Client: My target is the flagellar protein FliT from Pseudothermotoga: MKEIFEIEKQIDSLIEQHEYEKILNLLFQREKLIKNLSSIDKKIAQILVEADKVRIDKIKSHMAQIQQNALQTKNAESAIKLYRYISDSKGTRLDEKM

My starting nanobody, numbered sequentially, is: QVQLVESGGGSVQAGGSLRLSCAASGTTDDIKLMGWFRQAPGKEREGVAALDTDDGSTYYADSVKGRFTVSLDNAKNTVYLQMNSLKPEDTALYYCAALYGGPRGSPREPFVFYWGQGTQVTVSA

Consultant: All structures and binding effects here are computed by a model, not measured.

Client: Is the variant with G to A at position 101, R to H at 104 and S to W at 106 a weaker or stronger partner?

Consultant: Stronger, the model suggests, so it becomes the running best. The pose shifts, and where S106 had no steady contact, W106 lies against the target's F5, E8, K9 and L48. A101 and H104 only graze the target. The large ring plausibly helps by burying surface, though the changes aren't separated here.

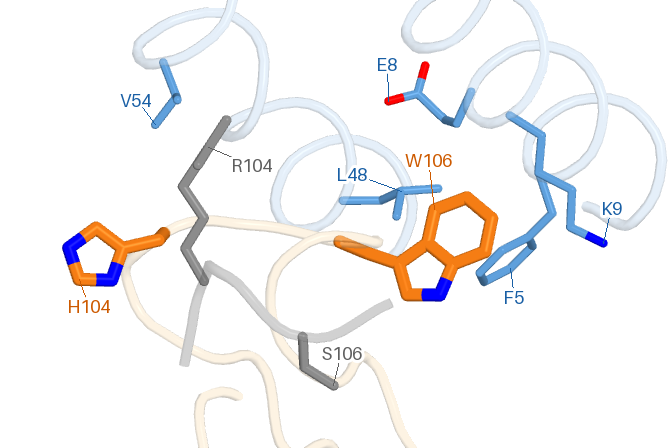
S to W at 106 and R to H at 104 by target F5, E8, K9, L48 and V54, with the old binder on the new pose (old side chains gray, new orange, target blue). Only one of the repeated predictions is pictured each time, with dashes for its possible hydrogen bonds; the text follows the consensus of the predictions, so the two can differ.

Client: Is P to F at position 103 an improvement over the running best?

Consultant: Yes, a predicted improvement, and it carries forward. Proline had no stable contact, whereas F103 rests on the target's E50 and A51, probably covering exposed helix surface. The binder's W106 also moves toward target D12 and I15.

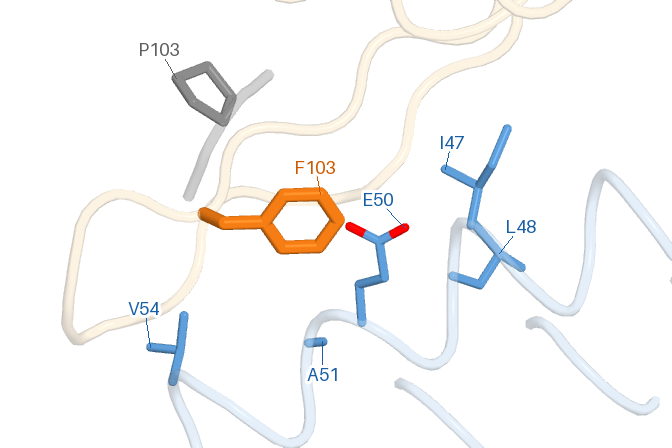
P to F at 103, beside target E50 and A51.

Client: Would L to R at position 33, Y to F at 59 and F to H at 113 help or hurt?

Consultant: Hurt badly, in the prediction, with no reliable pose left. L33 and F113 covered a hydrophobic patch formed by the target's F5, I44 and I47, which probably suits polar replacements poorly. Y59, against target I40 and K43, also loses its hydroxyl.

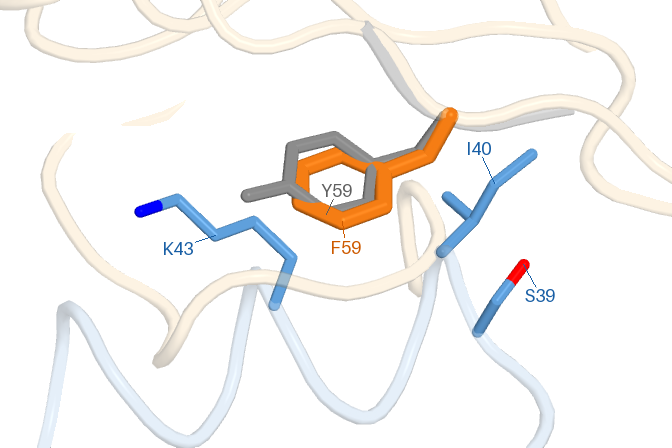
Y to F at 59, overlaid on the earlier pose by target S39, I40 and K43.

Client: Judge F to A at position 111: does binding drop?

Consultant: No, predicted binding holds steady, and the running best stays. F111 sat against the target's F5, E8 and L48, while alanine just brushes F5 and L48. The ring seems dispensable, perhaps because the binder's W106 and P110 pick up contacts.

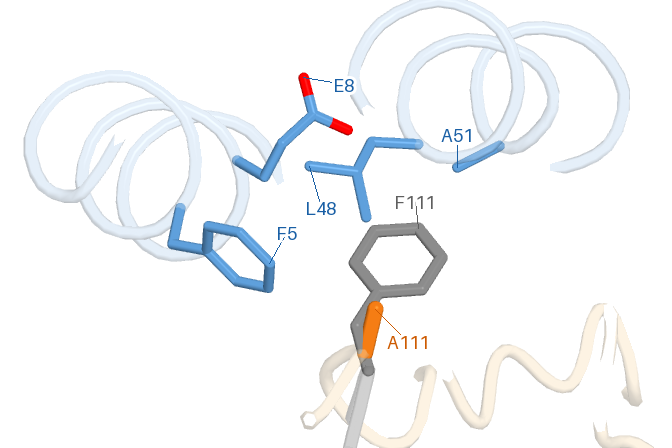
F to A at 111, near target F5, E8 and L48.

Client: Does L to Y at position 33, with D to G at 52 and F to G at 111, make a weaker or stronger partner?

Consultant: Much weaker, the model suggests, and it cannot place the binder confidently. Glycine removes D52's salt bridge to the target's K43, and tyrosine may crowd target I44 and I47. G111 could also loosen the loop, so the cause is unresolved.

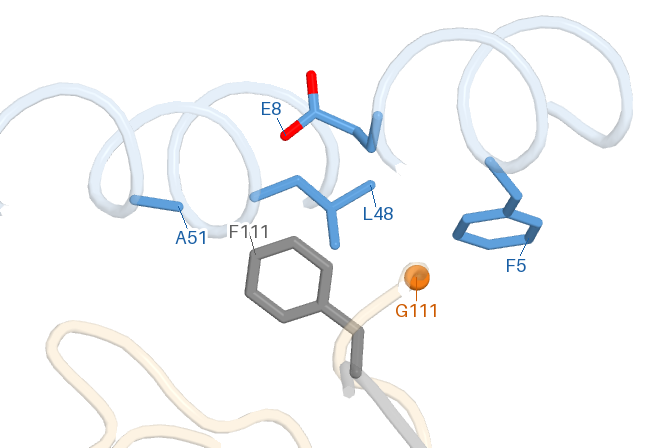
F to G at 111, near target F5, E8 and L48.

Client: Do L to I at position 99, G to H at 105 and R to I at 108 improve on the running best?

Consultant: No, they are a big predicted step backward. The pose shifts, and I99 meets target I44 instead of I47 and L48. Isoleucine cannot keep R108's salt bridge to target D12, a plausible cost. H105, like glycine, only skims target V54.

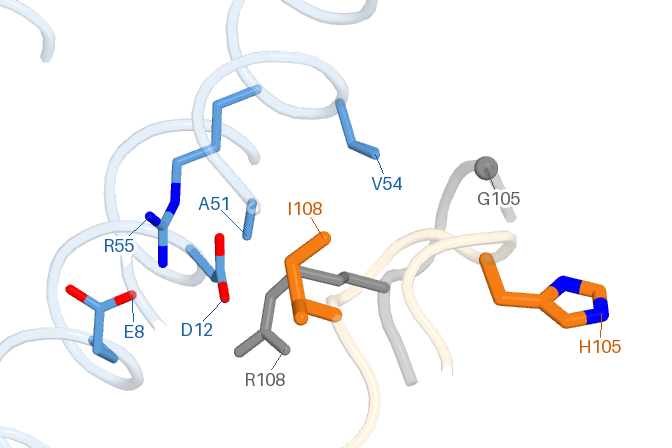
R to I at 108 and G to H at 105, near target D12, A51 and V54.

Client: Would L to V at position 99, A to S at 101 and F to Y at 111 help or hurt?

Consultant: Hurt considerably, by prediction. The shorter V99 keeps target I47 but loses L48, and S101 has no steady contact. Y111 hydrogen-bonds to target E50, while the binder's F103 leaves that residue and R108 stops packing against target D12. The new bond apparently doesn't compensate.

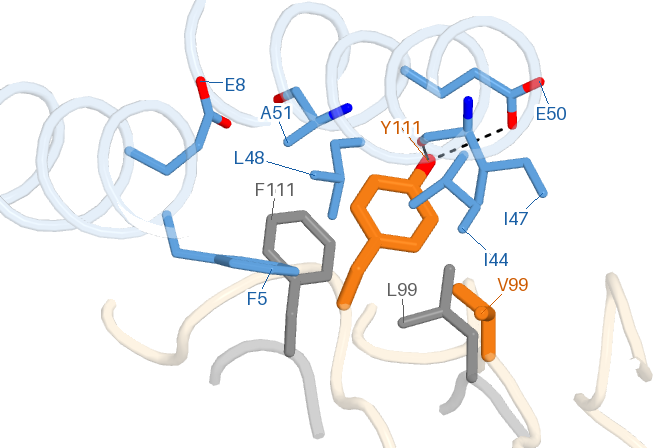
F to Y at 111 and L to V at 99, near target I47, L48 and E50.

Client: Judge F to E at position 103, R to T at 108 and F to L at 113: does binding drop?

Consultant: Yes, predicted binding drops steeply, and the pose becomes uncertain. E103 would put a negative charge beside the target's E50, T108 cannot form a salt bridge with target D12, and L113 offers target F5 and I44 less surface. Any could contribute.

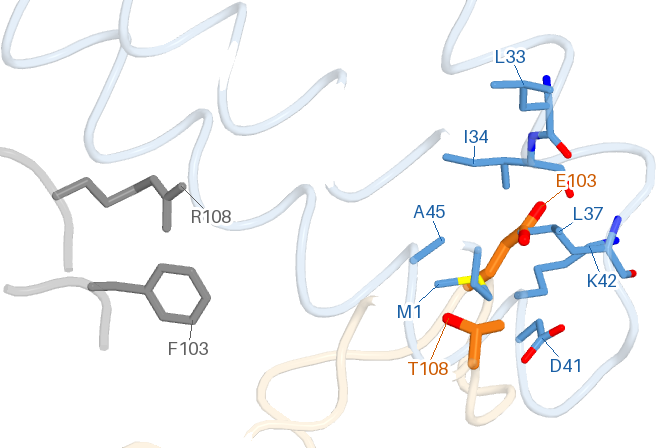
F to E at 103 and R to T at 108, overlaid on the earlier pose, with target M1, L37 and D41 among those drawn.

Client: Is the variant with W to L at position 106 weaker or stronger?

Consultant: Far weaker, according to the model. In the running best, W106 spans the target's D12, I15, E16, R55 and K58 and hydrogen-bonds to E16. Leucine merely grazes K58, and the binder's R108 loses its salt bridge too. Hydrophobicity alone seems insufficient without tryptophan's broad ring and NH donor.

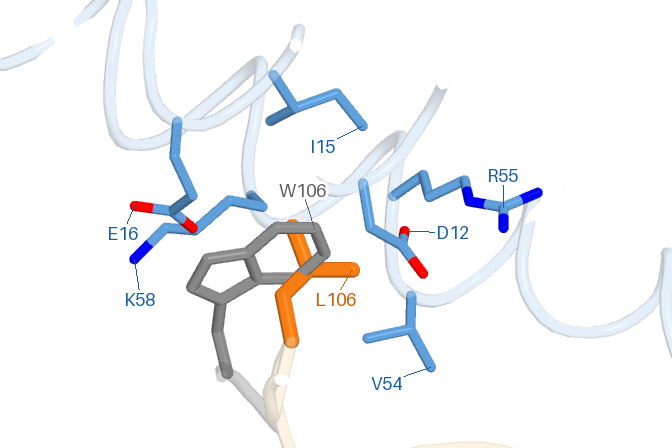
W to L at 106, among target D12, I15, E16, R55 and K58.

Client: Are Y to S at position 59, L to F at 99 and F to L at 111 an improvement?

Consultant: No, a large step backward in the prediction. F99 reaches more of the hydrophobic patch and L111 keeps the old contacts, but S59 hardly reaches target I40 and K43, which tyrosine covered. That loss is one suspect, and crowding by F99 is another.

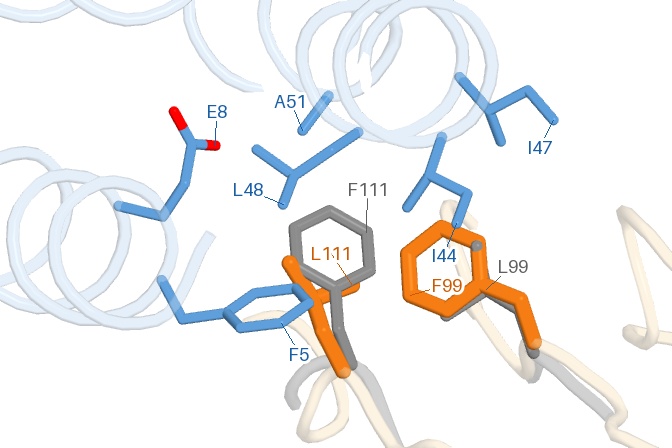
L to F at 99 and F to L at 111, near target F5, I44, I47 and L48.

Client: Would A to Y at position 50, W to Q at 106 and F to I at 113 help or hurt?

Consultant: They are predicted to hurt severely, leaving no dependable pose. Losing W106 may be enough, given the leucine result. Tyrosine may also be too bulky where A50 met target I40, and I113 removes the ring from target F5 and I44.

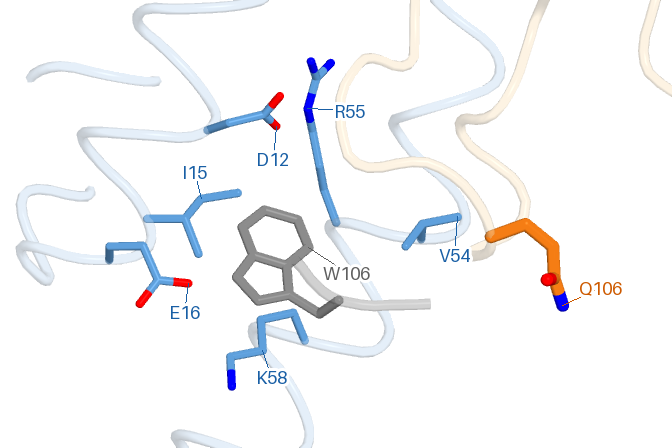
W to Q at 106, overlaid on the earlier pose by target I15, E16 and K58.

Client: Judge K to Y at position 32, R to Y at 108 and F to A at 111: does binding drop?

Consultant: No, predicted binding climbs, making this the running best. R108 paired with target D12 but stood near the like-charged R55. Neutral Y108 hydrogen-bonds to both and lies on target A51 and V54. Y32 keeps the contact with target I47, and A111 retains L48. Relieving repulsion is a plausible reason, though the change at 108 isn't isolated.

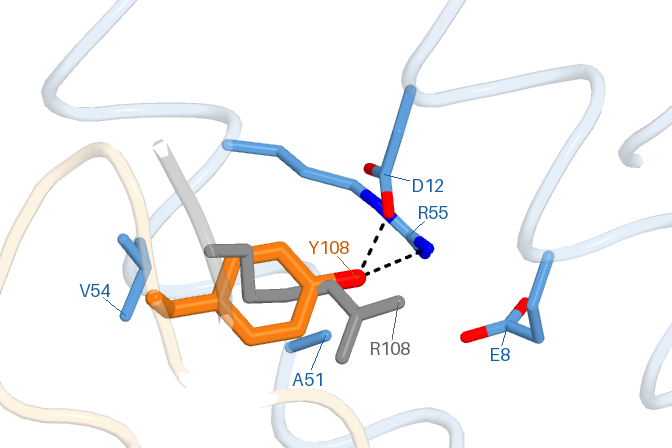
R to Y at 108, among target D12, A51, V54 and R55.

Client: Do Y to R at position 32, D to E at 52 and Y to W at 59 make a weaker or stronger partner?

Consultant: Apparently neither, in the model, so they aren't kept. R32 adds a salt bridge to target E50, E52 preserves the one to K43, and W59 hydrogen-bonds to S39. But the binder's Y60 loses its backbone bond to S39, and L99 leaves target I44 and L48, perhaps cancelling the gains.

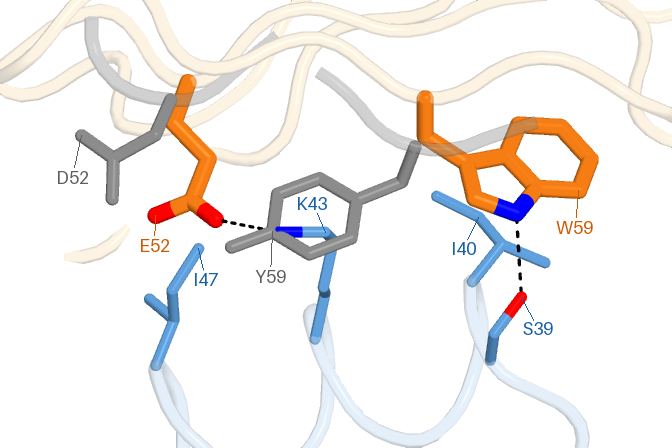
Y to W at 59 and D to E at 52, beside target S39, I40 and K43.

Client: Is F to L at position 103 an improvement over the running best?

Consultant: No, it's predicted to be on par, and F103 stays. Leucine covers the same target E50 and A51, suggesting that hydrophobic bulk matters here more than aromaticity.

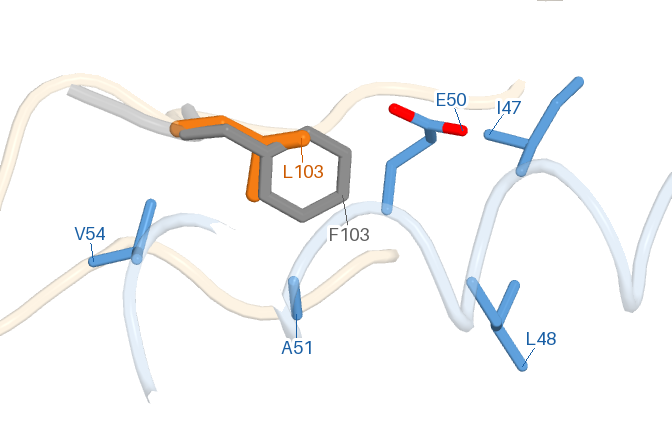
F to L at 103, beside target E50 and A51.

Client: Would D to N at position 52, F to Y at 103 and Y to F at 108 help or hurt?

Consultant: Hurt greatly, the model says, with no trustworthy pose. N52 lacks the charge that paired with target K43, F108 lacks the hydroxyl for target D12 and R55, and Y103 adds one near target E50. These small changes may together cost key polar contacts.

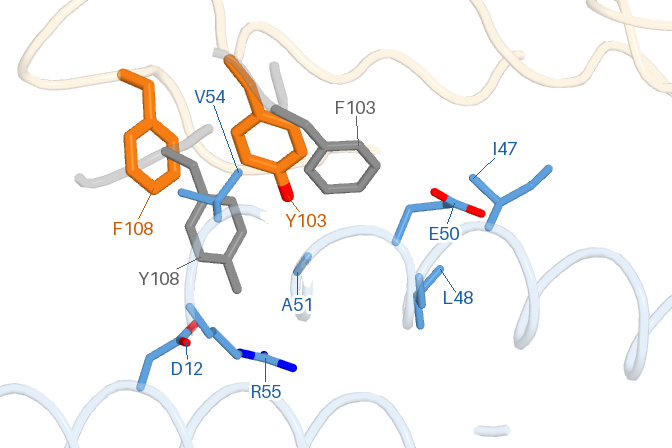
Y to F at 108 and F to Y at 103, overlaid on the earlier pose by target D12, E50 and R55.

Client: Judge Y to S at position 108: does binding drop?

Consultant: Yes, predicted binding falls sharply, and no convincing pose remains. Serine keeps a hydroxyl but is probably too short to link target D12 and R55 or cover A51 and V54.

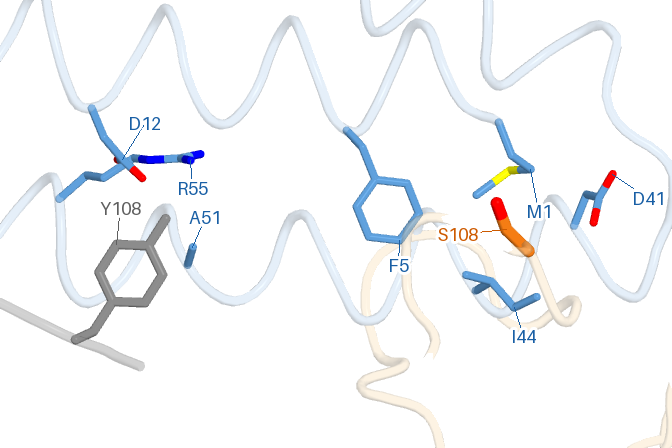
Y to S at 108, overlaid on the earlier pose, with target D12, A51 and R55 among those drawn.

Client: Which design is best overall?

Consultant: The one carrying Y32, A101, F103, H104, W106, Y108 and A111. It has a confident modelled interface and is predicted to bind far better than the start: QVQLVESGGGSVQAGGSLRLSCAASGTTDDIYLMGWFRQAPGKEREGVAALDTDDGSTYYADSVKGRFTVSLDNAKNTVYLQMNSLKPEDTALYYCAALYAGFHGWPYEPAVFYWGQGTQVTVSA

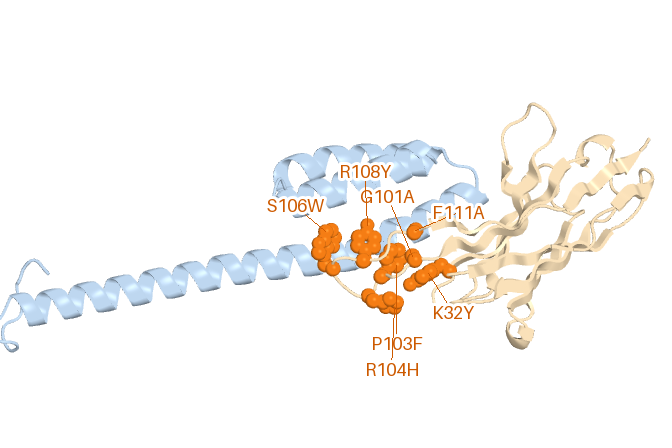
The final complex, target pale blue and binder pale orange, with side chains changed from the start as orange spheres.

Client: What does this target want from a binder?

Consultant: The predictions favor large aromatics that also hydrogen-bond: W106 reaching the target's I15 and E16, and Y108 linking its D12 and R55. They favor F or L at binder position 103, over target E50 and A51, while 111 can be as small as alanine.

With less certainty, since these positions changed only in groups, they favor hydrophobic L33, L99 and F113 on the target's F5, I44, I47 and L48 patch, an acid at 52 for target K43, and an aromatic at 59 over target I40. Avoid shrinking 106 or 108, and be wary of charge on the hydrophobic patch or new polar bonds that cost existing packing.